# Editing a helical minibinder against a Devosia terminase small subunit

The starting design is an 82-residue minibinder that lays its first helix against a mostly helical surface of the terminase small subunit from Devosia. All structures and binding effects described here are predicted by computation, and none is measured in a laboratory.

Target sequence: MSDEAHGRLVEIKTKFYNEAVKPGGVSRSGAQTAATRSVTAVKLQVEQQLDACVTPLADALRNWPIADMAKSCEQASQVRDLAGLADMHLLTEVAMHSFDCLDAVLIDGAGMERAEAVCYADALVFARQHRGSNLELFRPLLKDLESLTTLVIQRNKKTA

Starting design: DDPAVLVKVNLKMAIVDLASVDFVNTDDPEEKKRLAQIVKTNLQSLIDILEKYGSSQPRVRSLVTEHFKSLDPDVIEKVYAQ

Predicted complex (target, then binder):
Amino acid sequence: MSDEAHGRLVEIKTKFYNEAVKPGGVSRSGAQTAATRSVTAVKLQVEQQLDACVTPLADALRNWPIADMAKSCEQASQVRDLAGLADMHLLTEVAMHSFDCLDAVLIDGAGMERAEAVCYADALVFARQHRGSNLELFRPLLKDLESLTTLVIQRNKKTA
Amino acid sequence: DDPAVLVKVNLKMAIVDLASVDFVNTDDPEEKKRLAQIVKTNLQSLIDILEKYGSSQPRVRSLVTEHFKSLDPDVIEKVYAQ
């Protein structure tokens, strides 16, 4: 799903750019404006949907324990999918860890602490605001999020 | 040692680094002030974390200390002059 949607977005952007930069077009300015308007509309729609999920998910995590766990798990899944569609790789990874952790809480009754939940909220907000494509700069953050998620998941197995 | 503290440290270090780069690369005085405040706030948070956890969590101490050593003193001086 997200790989197919990602391919469509890249293809659309490339097609519009190529038409806009052709010499001798009927109106280079008009073609550039139309292409920019179309790309901007799609980008704005994705960003609006991301904010509709990220903001309430982060708020719910900061107010741990979460009142509606199923909704928060769905929001984490939606952030992952929308971020993947938009090539926001850091946010995709952060949302994946957030989902895995919240799913373990929901399904297995995991006990997560407020300080731990705030870490996911902070990471989600940070990742939403930073659209850099160089994931290597954030490998230490992602490694520590993975460790935190593993800790939460393993904590449940010991209590069961 | 505590993954939650390490996550917080890595986030704040990343925020400092990215805001510092943006601070150097912008000419807008209002944007420079905003970015400088972000850098100062997050550096203070890292200092607070070091004071609280540095004696008991060697990895936290090492990460924060090495990050402070990696900062460009010319950039930091300009940030604090804002």

At one end of the helix, binder Pro3 rests on target Ser147, Leu148 and Leu151. In the middle, binder Val7 and Leu11 meet a largely nonpolar surface, while binder Asn10 hydrogen-bonds to target Asp144. Farther along, binder Ala14, Ile15 and Leu18 gather around target Phe126.

Each variant is made from the best design so far, called the working design.

## 1. Methionine in place of Ala4, phenylalanine in place of Leu18

Binder Ala4 only grazes target Glu116, Cys119 and Leu148, while binder Leu18 lies against target Phe126, His130 and Phe138.

The variant is a better predicted binder, and both edits are kept. In a shifted pose, Met4 reaches target Ala115 and Glu116, Phe18 retains leucine's partners, and binder Lys8 meets target Cys119. A ring plausibly suits the aromatic neighbors of position 18, but this variant alone cannot apportion the credit.

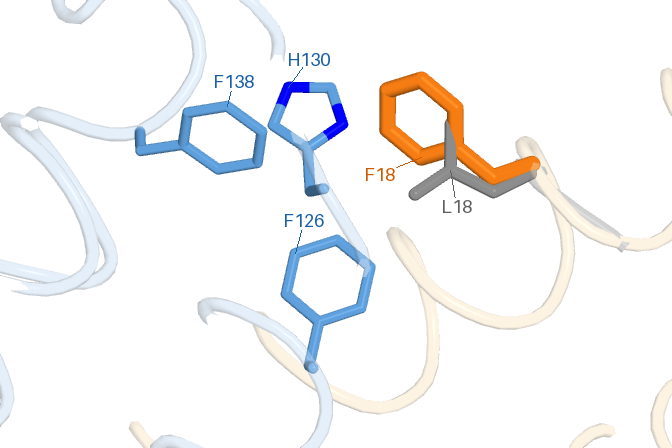
Phenylalanine (orange) in place of Leu18 (gray) beside target Phe126, His130 and Phe138 (blue), with the old binder laid onto the new pose. Dashes in these pictures mark polar contacts in a single prediction; the description keeps to bonds found in a majority of the models.

## 2. Tryptophan in place of Phe18

Binder Phe18 sits among the rings of target Phe126, His130 and Phe138.

Tryptophan is computed to be strongly unfavorable. It adds contact with target Gln129 and a hydrogen bond to His130, but the pose shifts and binder Pro3 loses target Ser147. The larger ring may fit only by displacing the helix, so Phe18 stays.

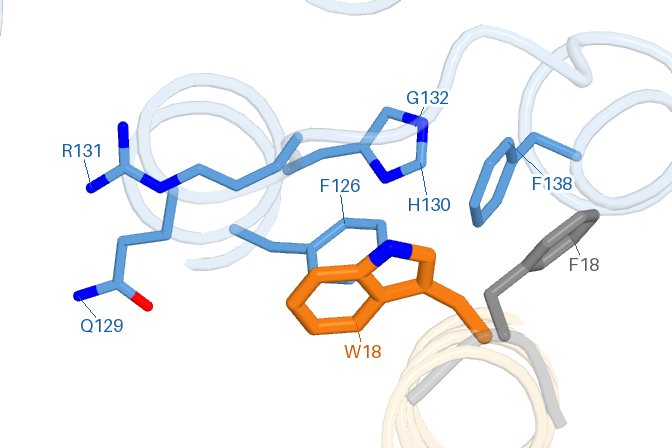
Tryptophan in place of Phe18 near target Phe126, Gln129, His130 and Phe138, with the old binder laid onto the new pose.

## 3. Phenylalanine in place of Arg59

Arg59, on the binder's third helix, just brushes target Asp144.

Predicted binding is about the same, and the edit is not kept. The pose shifts, and Phe59 finds no stable contact with the target, suggesting that this position contributes little.

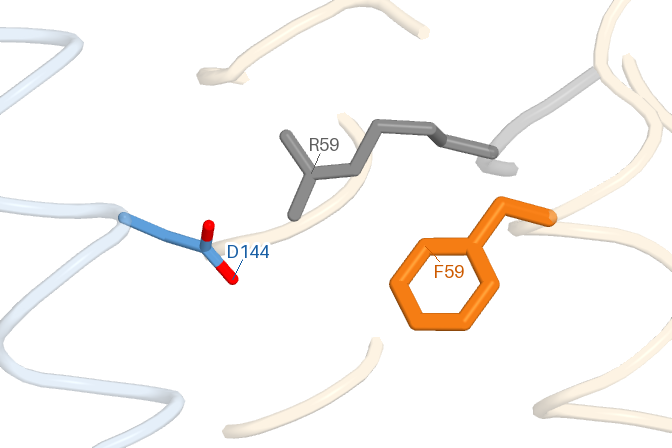
Phenylalanine in place of Arg59, shown with target Asp144.

## 4. Phenylalanine in place of Leu11

Binder Leu11 nestles among target Asp122, Ala123, Phe126 and Leu141.

By the model, this variant is far less likely to bind, and leucine remains. No reliable pose emerges, so the new contacts are unknown. The space may be too tight for a rigid ring.

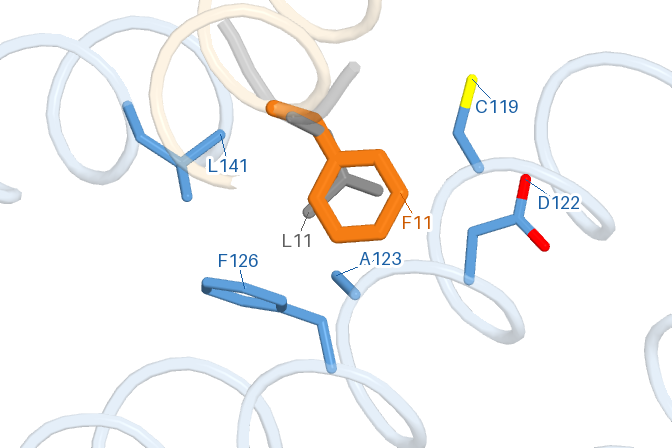
Phenylalanine in place of Leu11, shown with target Cys119, Asp122, Ala123, Phe126 and Leu141.

## 5. Leucine in place of Phe18

This edit restores the starting residue against target Phe126, His130 and Phe138 while leaving binder Met4 alone.

The result is a poorer predicted binder. Leucine touches the same partners, and Met4 even gains target Cys119. Because only position 18 changes, the comparison isolates a benefit from Phe18, which is retained. Closer packing between aromatic rings is a likely reason.

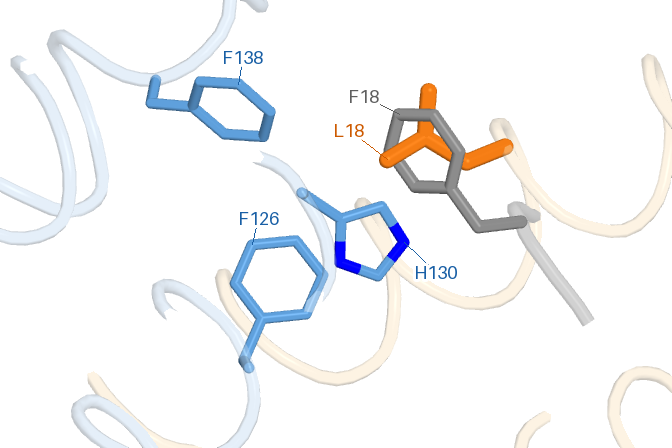
Leucine in place of Phe18 beside target Phe126, His130 and Phe138.

## 6. Valine in place of Leu6

Binder Leu6 leans on target Asp144.

The edit is computed to be unfavorable and is dropped. Valine still touches Asp144, but binder Asn10 loses target Pro140. Valine is shorter and branches next to the backbone, which suits helices less well, so it may subtly alter how this stretch sits.

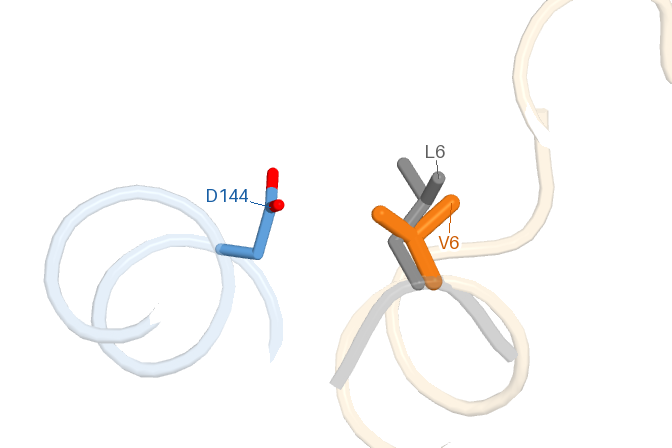
Valine in place of Leu6 beside target Asp144.

## 7. Isoleucine in place of Phe18, leucine in place of Asn25

Binder Phe18 contacts target Phe126, His130 and Phe138, whereas binder Asn25 scarcely reaches target His6.

Together the edits give a much poorer predicted binder, and neither is kept. The model cannot place the variant with confidence. Losing the ring probably hurts, as in variant 5, but the effects of the two edits cannot be separated.

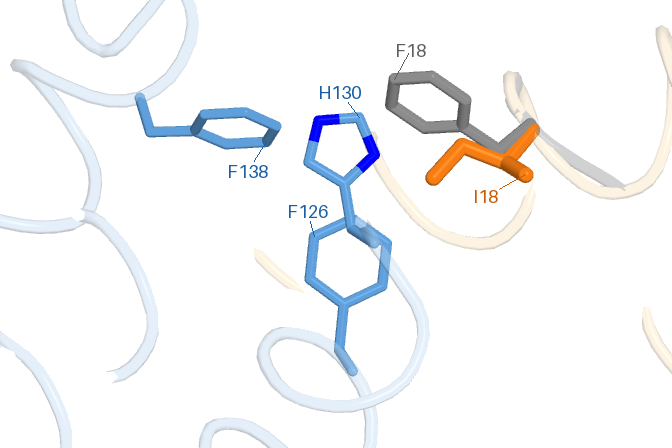
Isoleucine in place of Phe18 near target Phe126, His130 and Phe138, with the variant laid onto the earlier design's pose.

## 8. Threonine in place of Ala14, methionine in place of Asn25

Binder Ala14 touches target Phe126, and binder Asn25 makes glancing contact with target His6.

This variant is less likely to bind, by the model, and is set aside. Thr14 adds target Phe138, and Met25 meets target Tyr17. The pose shifts, bringing binder Phe18 and Val21 against target Phe16. These added contacts do not explain the decline, and either edit could be responsible.

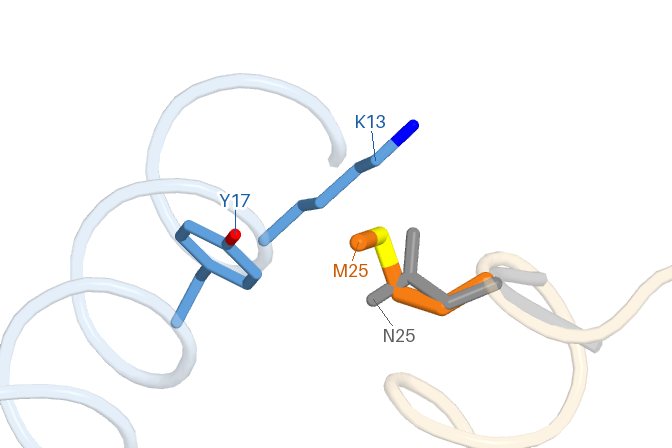
Methionine in place of Asn25 near target Lys13 and Tyr17, with the old binder laid onto the new pose.

## 9. Glutamine in place of Asn10

Binder Asn10 lies against target Pro140 and Leu141 and hydrogen-bonds to target Asp144.

Glutamine is computed to be favorable and joins the working design. Its partners and hydrogen bond are the same, so the contacts alone do not explain the gain. Its extra methylene may let the amide reach the carboxylate with less strain.

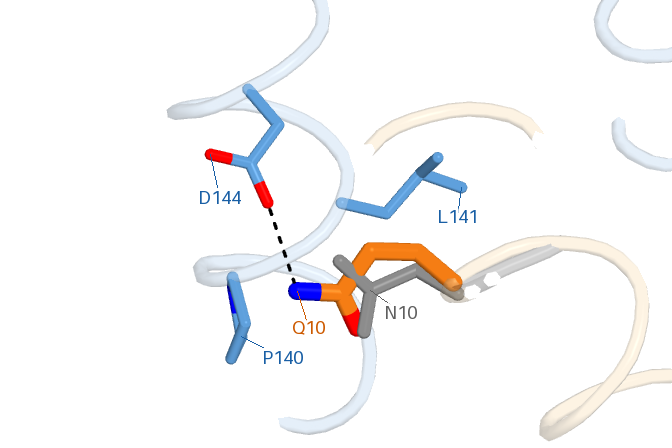
Glutamine in place of Asn10 beside target Pro140, Leu141 and Asp144.

## 10. Tryptophan in place of Met4

Binder Met4 rests on target Ala115 and Glu116.

Tryptophan makes a poorer predicted binder, so methionine stays. Trp4 keeps both partners and adds target Cys119 and Leu148, while binder Lys8 loses Cys119. The bulky ring may crowd its neighbor on the next helical turn.

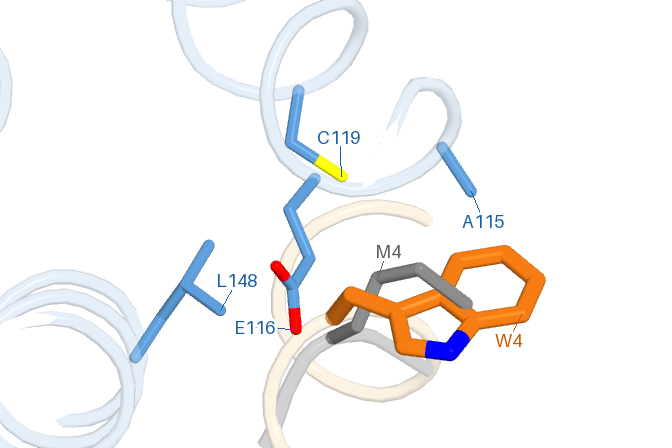
Tryptophan in place of Met4 beside target Ala115, Glu116, Cys119 and Leu148.

## 11. Methionine in place of Gln10

Binder Gln10 combines contact with target Pro140 and Leu141 with a hydrogen bond to target Asp144.

The model finds this variant much less likely to bind, and Gln10 is retained. Methionine preserves the packing but loses the hydrogen bond. The pose also shifts, and binder Val7 parts from target Leu148. Since the two side chains are similar in length, the missing amide is the likely cause.

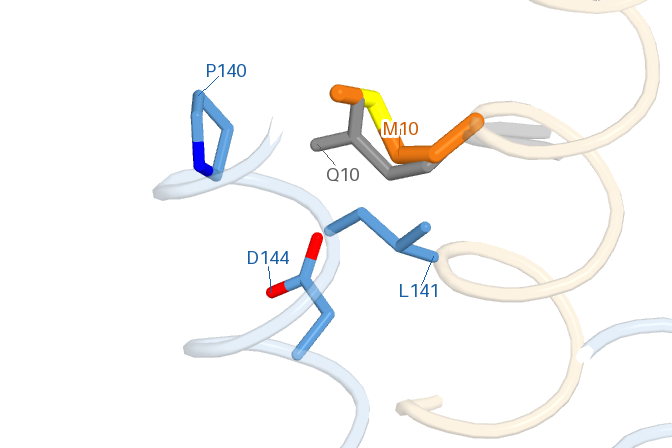
Methionine in place of Gln10 beside target Pro140, Leu141 and Asp144.

## 12. Alanine in place of Val7

Binder Val7 fits among target Cys119, Asp144, Leu145 and Leu148.

Trimming it is computed to be highly unfavorable, so valine stays. Alanine reaches only Asp144 and Leu145. Binder Lys8 loses target Cys119 and binder Arg59 loses a salt bridge to target Asp144, although binder Met4 gains target Leu148. Removing valine's methyl groups probably leaves a gap in the nonpolar core.

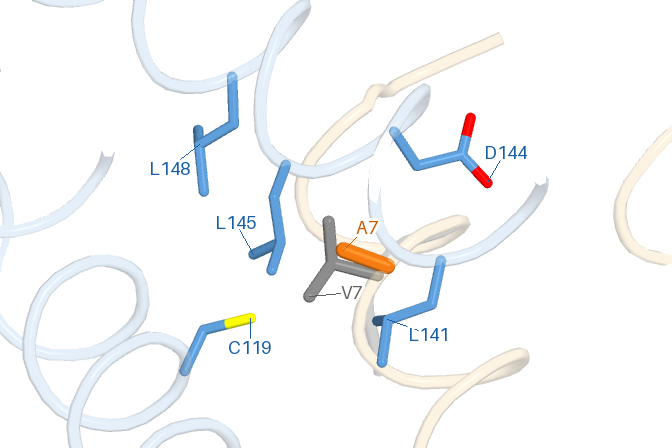
Alanine in place of Val7 among target Cys119, Leu141, Asp144, Leu145 and Leu148.

## 13. Valine in place of Leu11

This edit shortens the binder side chain that meets target Asp122, Ala123, Phe126 and Leu141.

A far poorer predicted binder results, and the working design stands. The variant adopts a different pose, with Val11 on target Cys119, Asp144 and Leu145, previously partners of binder Val7. Together with variant 4, this suggests that the original site needs leucine's particular size and shape.

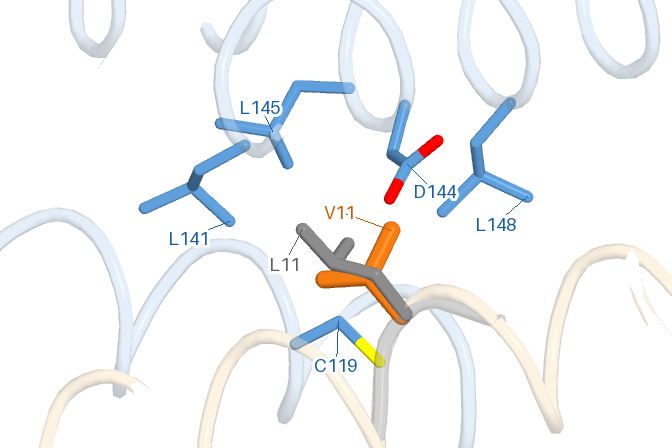
Valine in place of Leu11 near target Cys119, Asp144 and Leu145, with the old binder laid onto the new pose.

## 14. Lysine in place of Pro3, methionine in place of Ile15

Binder Pro3 sits on target Ser147, Leu148 and Leu151, and binder Ile15 flanks target Phe126.

The pair is computed to be strongly unfavorable and is discarded. Both new residues keep the old partners, leaving the drop unexplained by contacts. A flexible, charged lysine may suit the helix start and the target's leucines less well than proline, but neither edit is tested alone.

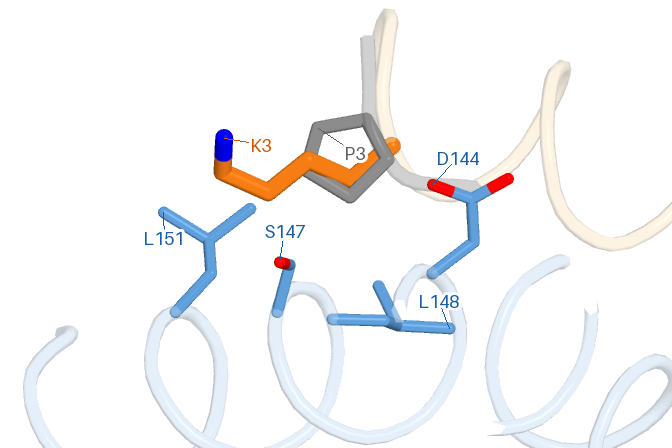
Lysine in place of Pro3 near target Asp144, Ser147, Leu148 and Leu151.

## 15. Leucine in place of Ala14

In the working design, binder Ala14 contacts only target Phe126.

With leucine, the design is more likely to bind, by the model, and the edit is carried forward. Leu14 spans target Phe126, Phe138 and Leu141. It probably fills nonpolar space that alanine leaves open, and it is longer and more hydrophobic than the threonine of variant 8.

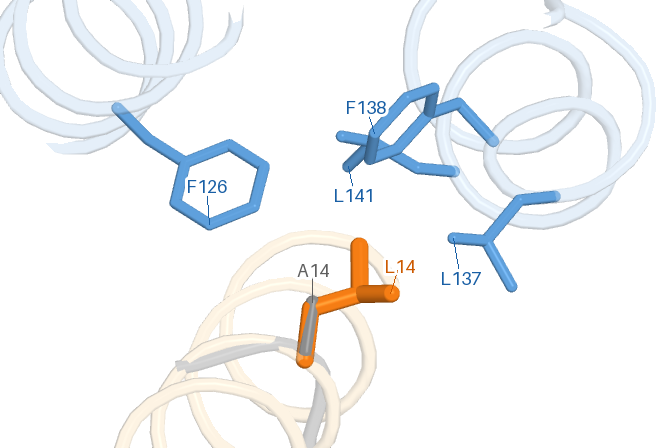
Leucine in place of Ala14 among target Phe126, Leu137, Phe138 and Leu141.

## 16. Glutamate in place of Ile15

Binder Ile15 lies alongside target Phe126.

The edit is computed to be roughly neutral, and isoleucine remains. Glutamate still touches Phe126, and binder Gln10 gains packing against target Asp144. Position 15 probably lies at the rim, where a charged tip can face water.

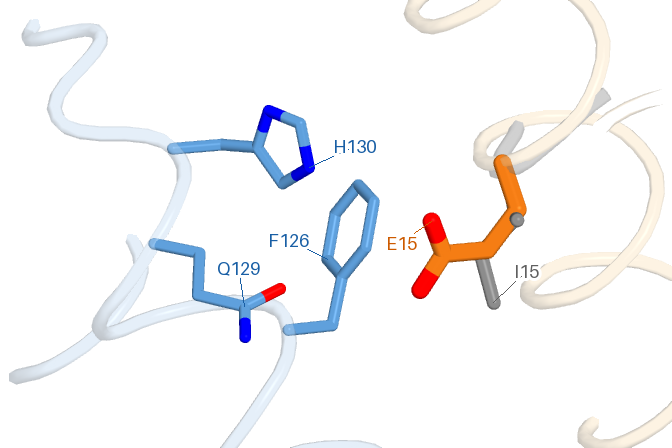
Glutamate in place of Ile15 near target Phe126, Gln129 and His130.

## 17. Alanine in place of Met4

Binder Met4 now touches target Ala115, Glu116 and Cys119, and this edit restores the starting residue.

The variant is about equally likely to bind, by the model, so the working design is unchanged. Alanine only skims target Glu116, Cys119 and Leu148. Methionine's contacts thus seem to add little here, consistent with Phe18 supplying most of the gain in variant 1.

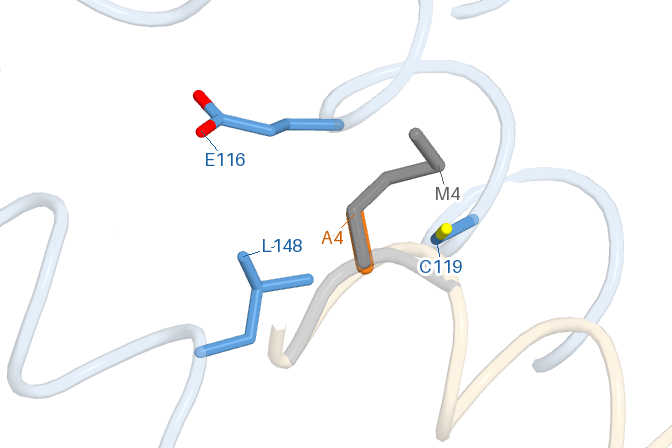
Alanine in place of Met4 near target Glu116, Cys119 and Leu148, with the old binder laid onto the new pose.

## The final design and what the target wants

The best design is variant 15, which carries Met4, Gln10, Leu14 and Phe18. It is a far better predicted binder than the starting design, and its interface is modelled with confidence.

Final design: DDPMVLVKVQLKMLIVDFASVDFVNTDDPEEKKRLAQIVKTNLQSLIDILEKYGSSQPRVRSLVTEHFKSLDPDVIEKVYAQ

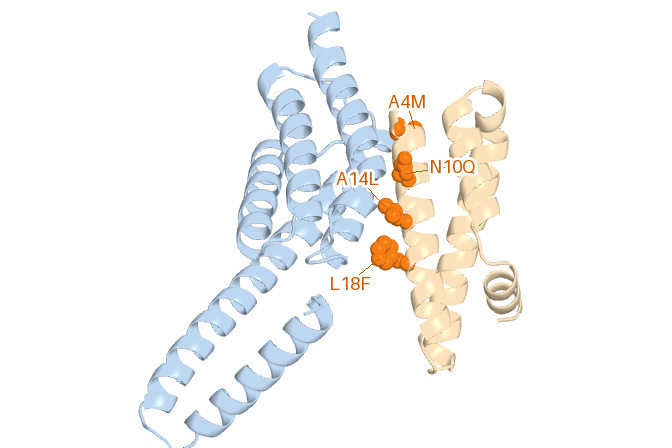
The final complex, with the target pale blue, the binder pale orange and the side chains that differ from the start as orange spheres.

The predictions favor an interface carried by one helical face, chiefly binder positions 7, 10, 11, 14 and 18. Valine suits position 7, between target Cys119, Leu145 and Leu148, and leucine suits position 11, against target Ala123, Phe126 and Leu141. The target's aromatic patch around Phe126 and Phe138 is best matched by binder Leu14 and Phe18. Position 10 favors an amide that hydrogen-bonds to target Asp144, with glutamine ahead of asparagine. Binder Leu6 is worth keeping, as is Pro3 on less direct evidence, while positions 4, 15 and 59 tolerate alanine, glutamate and phenylalanine, respectively.

The predictions disfavor shortening binder residues 6, 7 or 11, removing the amide at 10, and placing phenylalanine at 11 or tryptophan at 4 or 18. Touching more of this target is not enough to improve predicted binding, which appears to depend on side chains that fit the available space.